Engineer: The starting design is a 65-residue minibinder against an Imm51 family immunity protein from Actinomycetes, possibly a single domain of it.

Target: MVDQNALAPFVLIEQETAPGTFELVLYDGDMEEVEDTFHALNAEGHGHGWEGLAQSVVKAQMPEISNHLHFTSEAGTFVVTSNALSALQRLATVLHAAFHRRTLLHELIRNADPDLLPR

Starting binder: QSKILEILLAVFEMLENGMSEEEAVKAFEEMAEELADDSDFDDDEIEDIKAFFREEMKIFASLAQ

Here is the predicted structure of the unmutated complex.
Amino acid sequence: MVDQNALAPFVLIEQETAPGTFELVLYDGDMEEVEDTFHALNAEGHGHGWEGLAQSVVKAQMPEISNHLHFTSEAGTFVVTSNALSALQRLATVLHAAFHRRTLLHELIRNADPDLLPR
Amino acid sequence: QSKILEILLAVFEMLENGMSEEEAVKAFEEMAEELADDSDFDDDEIEDIKAFFREEMKIFASLAQ
């Protein structure tokens, strides 16, 4: 069983309606805590912003998991789903690390693909 | 690209390939020292980075089990 608090504030759960499908979620109330880091780089720090960041990081440094990820974020909610739990766990841990270390978050946003990162 | 993220991903790969957590800690602490030698990090910053890697490694290992 996955410790729900290990990835806080990200939530990693198995979908009740689709066993074997997992989702990773971040809500806008929690995204507000690091929004200033996105704004300092002229980027949106909410659901579409986190999605663009995640897609950029996957493309640049974890391309092997890209085909396993399906992003369905909205302005208030970052959401990615996958049938490949290990791929989602790797992404989740990377995003958790960025959330809790501002210098890493800043670096990843600065390096993000500008075509993916909403402004 | 991010050097910190490169080290994290290298550690995750080591764990996925069967390296023990103890061996992985030794490996990433060496990589953190090398990063510090290439940068102007002081001793406190080096220890902060090591603690950060240790915490993220433990989270990843717990998820993989």
């Amino acid at each position: 069983m996955v410790d729900q608090n290990a990835l806080a504030p990200f939530v990693l759960i198995e979908q009740e309606t689709a066993p074997g499908t997992f989702e990773l979620v971040l809500y806008d109330g929690d995204m507000e805590e690091v929004e200033d880091t996105f704004h300092a780089l002229n980027a949106e720090g909410h659901g579409h912003g986190w999605e663009g960041l995640a897609q950029s990081v996957v493309k640049a440094q974890m391309p092997e998991i890209s085909n396993h990820l399906h992003f369905t974020s909205e302005a208030g909610t970052f959401v990615v789903t996958s049938n490949a739990l290990s791929a989602l766990q790797r992404l989740a841990t990377v995003l958790h690390a960025a959330f809790h270390r501002r210098t890493l978050l800043h670096e990843l946003i600065r390096n993000a693909d500008p075509d993916l990162l909403p402004r | 690209q991010s050097k910190i993220l490169e080290i994290l991903l290298a550690v995750f790969e080591m764990l996925e390939n069967g390296m023990s957590e103890e061996e992985a800690v030794k490996a990433f602490e060496e990589m953190a020292e090398e990063l510090a030698d290439d940068s102007d990090f002081d001793d406190d910053e080096i220890e902060d980075i090591k603690a950060f890697f240790r915490e993220e490694m433990k989270i990843f290992a717990s998820l993989a089990q």

How does it sit?

Analyst: Every structure and verdict here is a computed view of the interface, with no laboratory measurement behind it. The binder lays its first and third helices across a mostly helical site. Its Leu5, Phe12, Phe52 and Phe60 cover a patch including the target's Val94, Thr93 and Ala97, while its Glu16 and Asp48 pair with the target's Arg90 and Arg101. Each variant is compared with the parent, the best design so far.

Engineer: Take F60M. The binder's Phe60, in helix 3, rests on the target's Arg90 and Thr93.

Analyst: The calculation strongly disfavors it. Methionine keeps only Thr93, and the binder's Leu9 leaves the target's Met62. A flat ring probably covers the arginine's stem better than a flexible chain does.

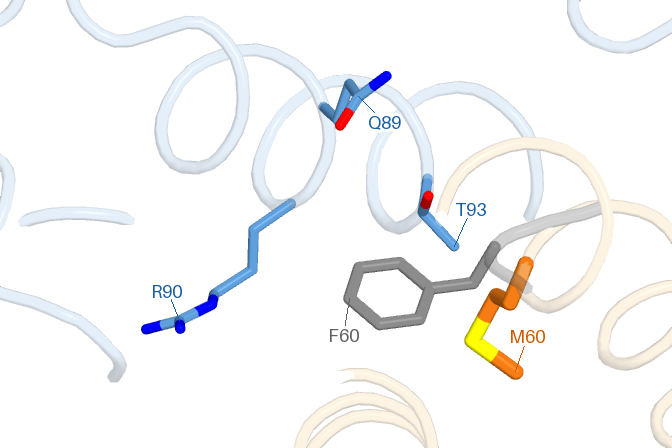
F60M beside the target's Gln89, Arg90 and Thr93, with the old side chain gray, the new one orange and target residues blue. Dashes in these pictures mark polar contacts in a single prediction; the text counts only contacts that most of the models share.

Engineer: What about E13D, in helix 1, where the glutamate has no steady partner?

Analyst: It is strongly favored and becomes the parent. Asp13 forms a salt bridge with the target's Arg90, which the binder's Phe12 now also touches. The shorter side chain seems to hold the same charge in a more useful place.

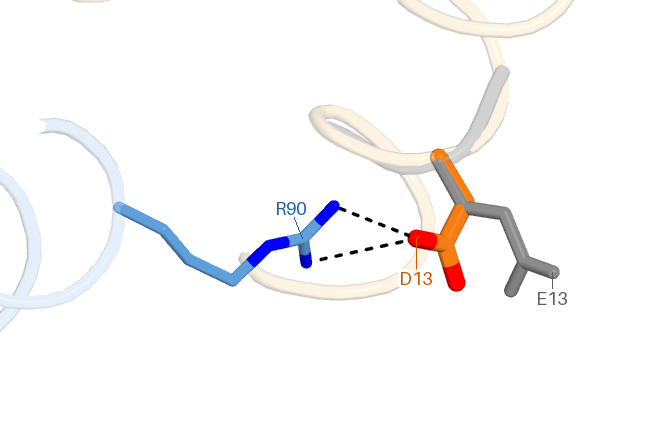
E13D with the target's Arg90.

Engineer: Next are Q1V, S2T and F52P. At the binder's tip, Gln1 and Ser2 hydrogen-bond to the target's Ala60, Gln61 and Glu107; Phe52 lies against its Ala97 and Arg101.

Analyst: This variant is heavily disfavored. Those hydrogen bonds vanish, Pro52 misses Ala97, and the binder's Asp48 loses its salt bridge. Proline may distort helix 3, though the blame could be shared.

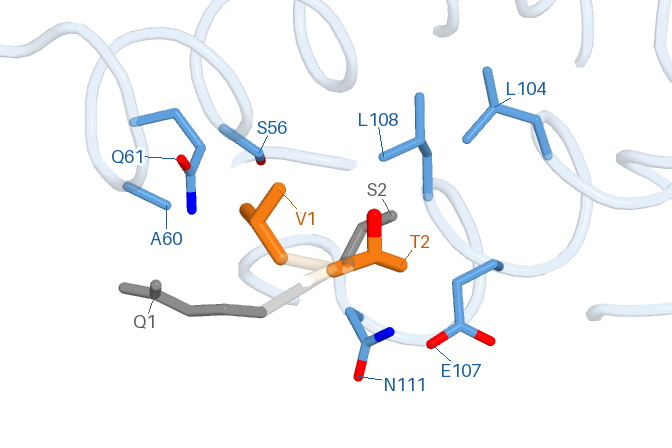
Q1V and S2T near the target's Ala60, Gln61 and Glu107.

Engineer: And Q1M with D48M? Gln1 meets the target's Ala60 and Gln61, and Asp48 pairs with its Arg101.

Analyst: Sharply disfavored, with no reliable placement of the binder. Methionine can't supply the salt bridge, which is one plausible cause.

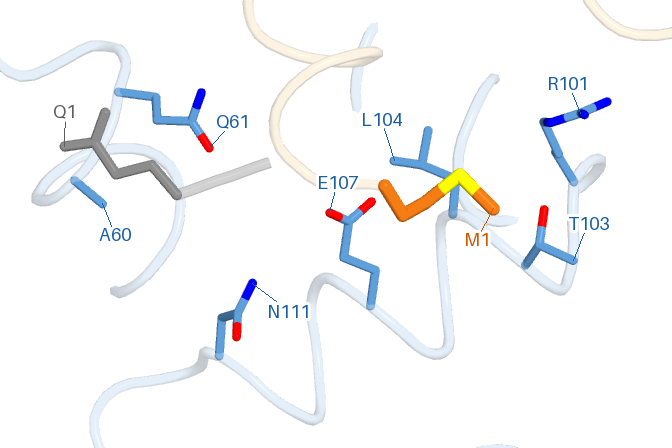
Q1M, overlaid on the parent's pose, near the target's Ala60 and Gln61.

Engineer: Consider E16Q, E56K and L63E. Glu16 pairs with the target's Arg90, Glu56 hydrogen-bonds to its His96 and touches Ala97, and Leu63 contacts its Leu7 and Gln89.

Analyst: The calculation strongly disfavors the set, and the pose is uncertain. Removing one charge, reversing another and putting a third on a hydrophobic contact could each hurt.

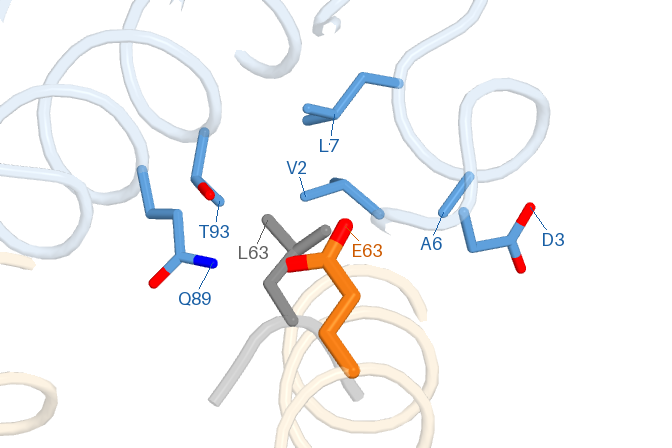
L63E, overlaid on the parent's pose, near the target's Leu7 and Gln89.

Engineer: How about Q1S with F12I? Gln1 still meets the target's Ala60 and Gln61; Phe12 covers its Arg90 and Thr93.

Analyst: The result is about level, so the parent stays. Ser1 only grazes the target's Glu107 and Asn111, but Ile12 keeps both partners, suggesting that position needs no ring.

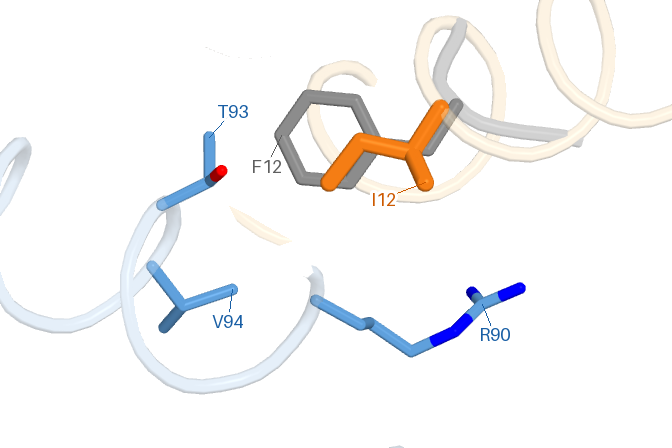
F12I with the target's Arg90, Thr93 and Val94.

Engineer: Now I4V and F60Y, where Ile4 touches the target's Leu104 and Phe60 its Arg90 and Thr93.

Analyst: They are disfavored by a wide margin. Val4 scarcely reaches Leu104, while Tyr60 retains the ring's contacts. Weaker packing or a poorly accommodated hydroxyl could be responsible.

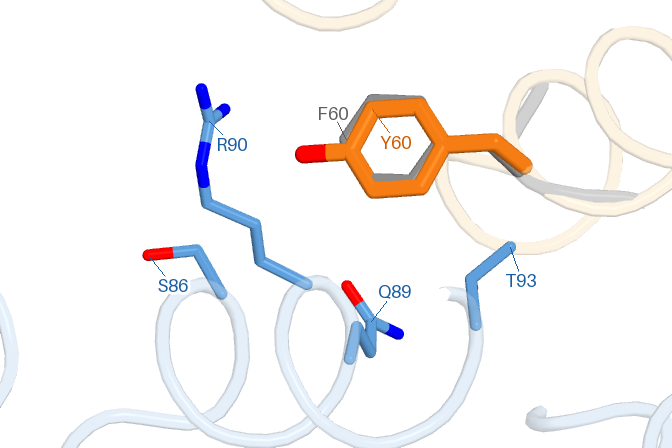
F60Y among the target's Ser86, Gln89, Arg90 and Thr93.

Engineer: What of Q1S with D40G? Gln1 has its contacts with the target's Ala60 and Gln61, and Asp40, in a loop, has none that last.

Analyst: The calculation favors this pair, and both carry forward. Ser1 lies against Gln61, Gly40 stays clear of the target, and the binder's Ile49 gains the target's Arg101. Glycine might ease the loop into helix 3, but neither swap is tested alone.

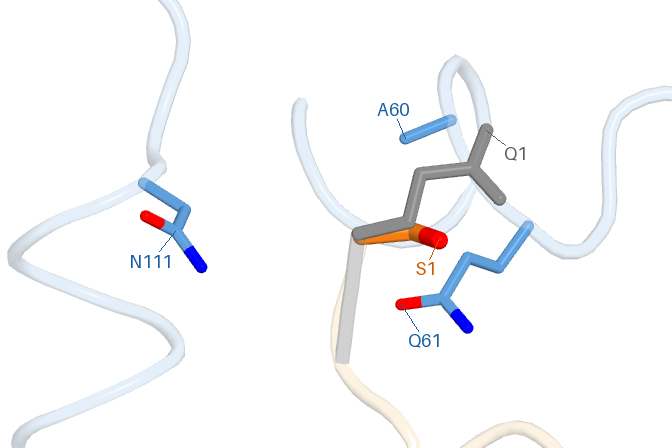
Q1S near the target's Ala60, Gln61 and Asn111.

Engineer: Take L5F. Leu5, in helix 1, nestles among the target's Gln61, Val94 and Leu108.

Analyst: It is strongly disfavored. Phe5 trades Gln61 for the target's Leu104, and the binder's Ser2 loses its hydrogen bonds. Despite added packing from helix 3, the bulkier ring probably displaces the binder's tip.

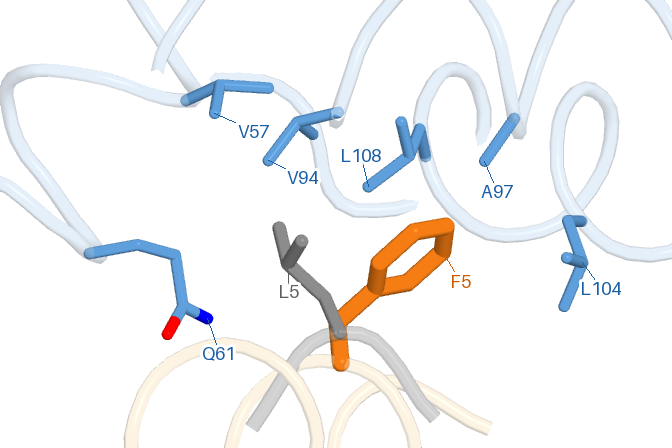
L5F among the target's Gln61, Val94, Leu104 and Leu108.

Engineer: And E6N with L8I? In helix 1, Glu6 brushes the target's Gln61, and Leu8 its Ala97.

Analyst: Heavily disfavored. Asn6 gains a hydrogen bond to Gln61, Ile8 remains marginal, and the binder's Ile49 leaves the target's Arg101. These changes hardly explain so large a drop.

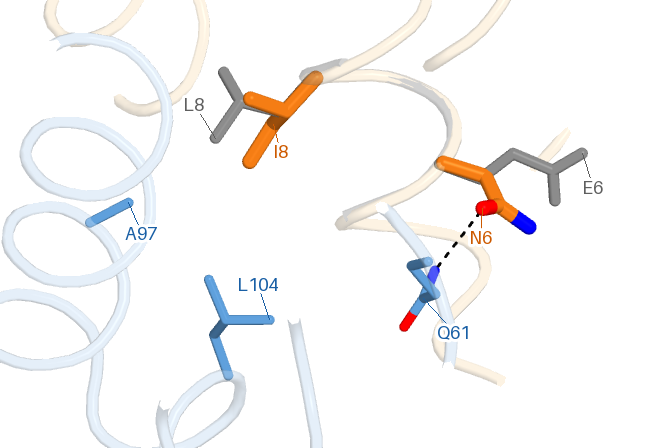
E6N and L8I near the target's Gln61, Ala97 and Leu104.

Engineer: Suppose E6N and L8I come with A64M, where the alanine has no lasting target contact.

Analyst: That comes out about even, and the parent stands. Asn6 and Ile8 behave as before, and the binder's Phe60 gains the target's Gln89. A64M evidently offsets the pair's penalty, perhaps indirectly, since Met64 finds no steady partner.

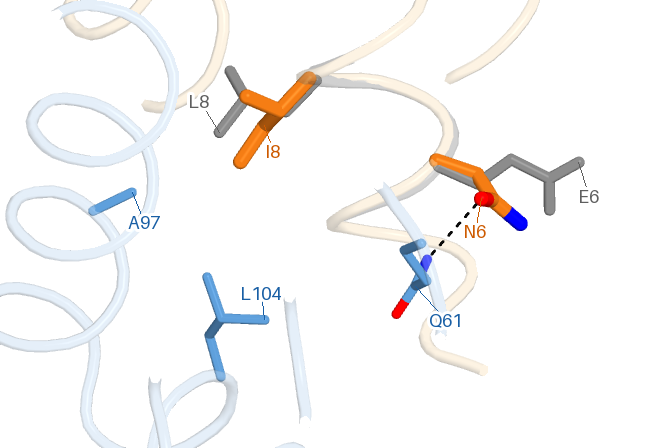
E6N and L8I in this variant, with the target's Gln61, Ala97 and Leu104.

Engineer: Then F12M, F41M and A64M? Phe12 covers the target's Arg90 and Thr93; neither Phe41, in a loop, nor Ala64 holds a contact.

Analyst: This trio is favored and makes the new parent. Met12 keeps both partners, Met41 stays away, and Met64 skims the target's Gln89. The binder's Leu8, Ile59 and Phe60 gain the target's Val94, Leu7 and Gln89 respectively, while several contacts with its Gln61 go. The helices may settle better, but no single swap earns the credit.

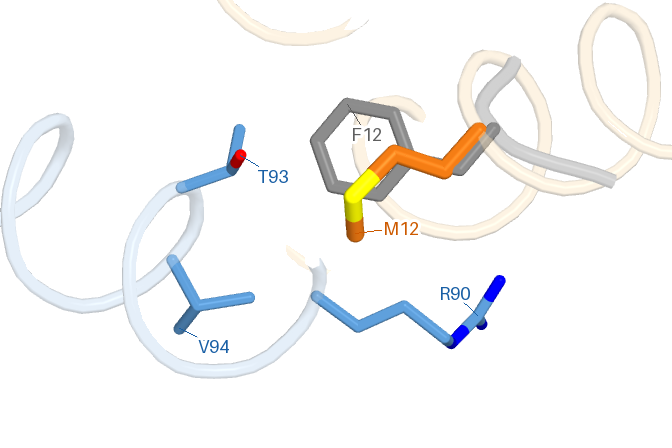
F12M with the target's Arg90, Thr93 and Val94.

Engineer: What does L5D do? Leu5 now sits against the target's Gln61 and Val94.

Analyst: The calculation strongly disfavors it, and the binder shifts. Asp5 pairs with the target's Arg101 and hydrogen-bonds to Thr103, while the binder's Glu6 ends up near the like-charged target residue Glu107. The original hydrophobic site probably can't accommodate a charge.

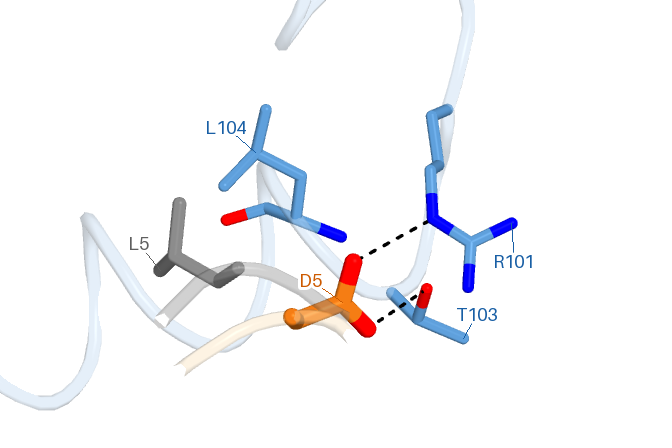
L5D near the target's Arg101, Thr103 and Leu104, with the old binder overlaid on the new pose.

Engineer: Consider M12R, D48S and L63I. Met12 touches the target's Arg90 and Thr93, Asp48 pairs with its Arg101, and Leu63 meets its Leu7 and Gln89.

Analyst: Together they are sharply disfavored. Arg12 puts positive charge beside Arg90, and the binder's Asp13 loses its salt bridge. Ser48 offers Arg101 only hydrogen bonds, and Ile63 keeps its packing but drops a backbone hydrogen bond to Gln89. Poorer charge matching is a likely contributor.

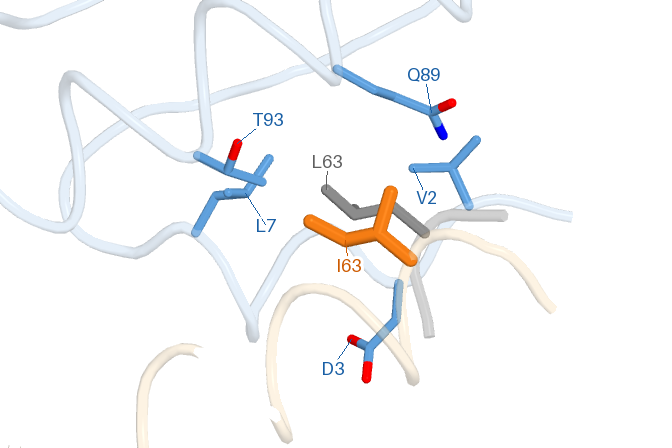
L63I near the target's Leu7, Gln89 and Thr93.

Engineer: How about F52A alone, at the ring lying on the target's Ala97 and Arg101?

Analyst: It is disfavored by a large margin. Ala52 still touches Arg101 but can't reach Ala97, presumably leaving a gap where the ring was.

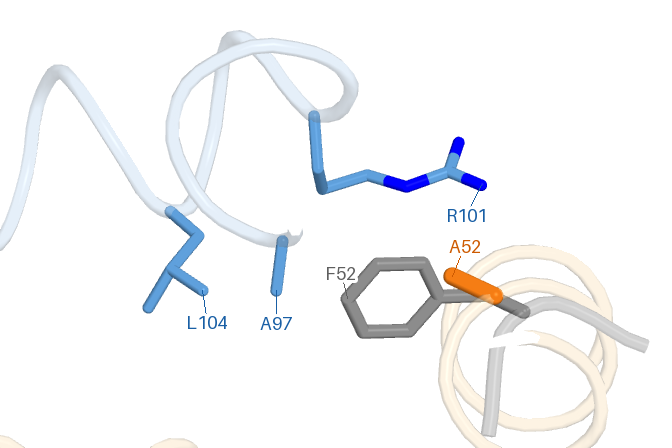
F52A with the target's Ala97, Arg101 and Leu104.

Engineer: And I4V, I49L and E56V? Ile4 touches the target's Leu104, Ile49 its Arg101, and Glu56 its His96 and Ala97.

Analyst: The calculation is roughly indifferent, so the parent remains. Val4 holds Leu104, Leu49 only brushes Arg101, and Val56 gives up the His96 hydrogen bond, which seems dispensable. Valine being tolerated at position 4 here also points toward F60Y as the earlier problem, though the parent differs.

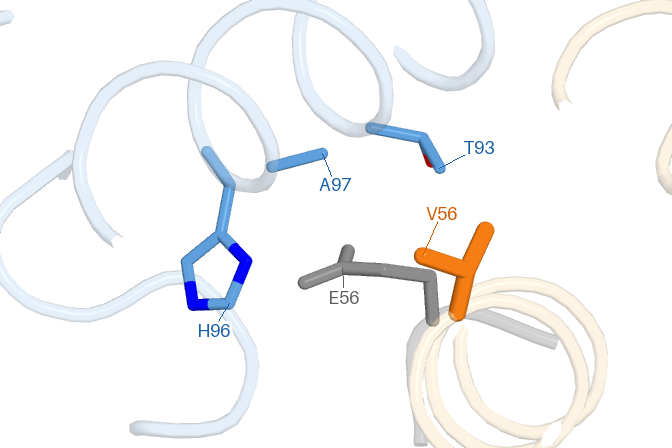
E56V near the target's Thr93, His96 and Ala97.

Engineer: What about E6S, M12L and I59L? Glu6 grazes the target's Gln61, Met12 covers its Arg90 and Thr93, and Ile59 its Ala6 and Leu7.

Analyst: They are neither favored nor disfavored, and aren't kept. All retain their contacts, and Leu59 adds the target's His96. Similar hydrophobic side chains appear interchangeable at 12 and 59.

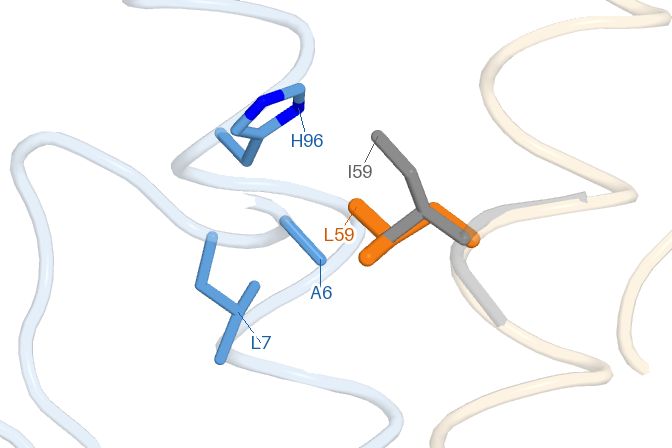
I59L with the target's Ala6, Leu7 and His96.

Engineer: Which design comes out best overall?

Analyst: The one carrying Q1S, F12M, E13D, D40G, F41M and A64M. It is strongly favored over the start, with a confidently predicted interface.

Final binder: SSKILEILLAVMDMLENGMSEEEAVKAFEEMAEELADDSGMDDDEIEDIKAFFREEMKIFASLMQ

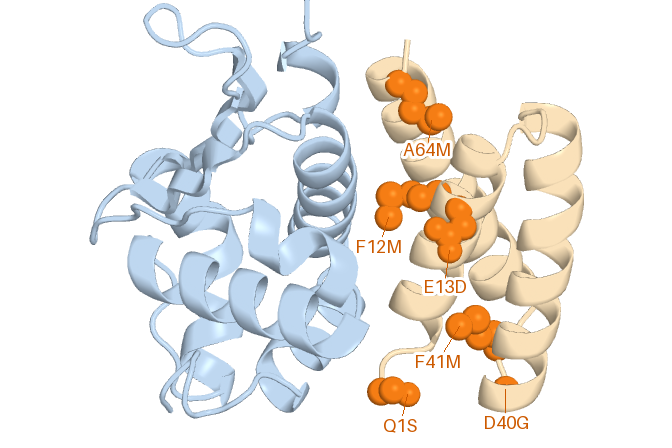
The final complex, with the target pale blue, the binder pale orange and side chains that differ from the start as orange spheres.

Engineer: So what does this target want from a binder?

Analyst: The predictions favor hydrophobic packing flanked by acids that meet the target's arginines. On the binder, that means Asp13 alongside Glu16 for the target's Arg90, and probably Asp48 for its Arg101. They favor Leu5 against the target's Val94, Phe52 over its Ala97, and Phe60 across its Arg90 and Thr93. Binder position 12 accepts several hydrophobic side chains, as seemingly do 4 and 59, while Leu63 covers the target's Leu7.

They disfavor a ring or an acid at binder position 5 and giving up the rings at 52 or 60. Proline in helix 3 and positive charge beside the target's Arg90 also look risky, though both appear only alongside other swaps. An extra hydrogen bond or salt bridge is no predicted gain if the surrounding fit suffers.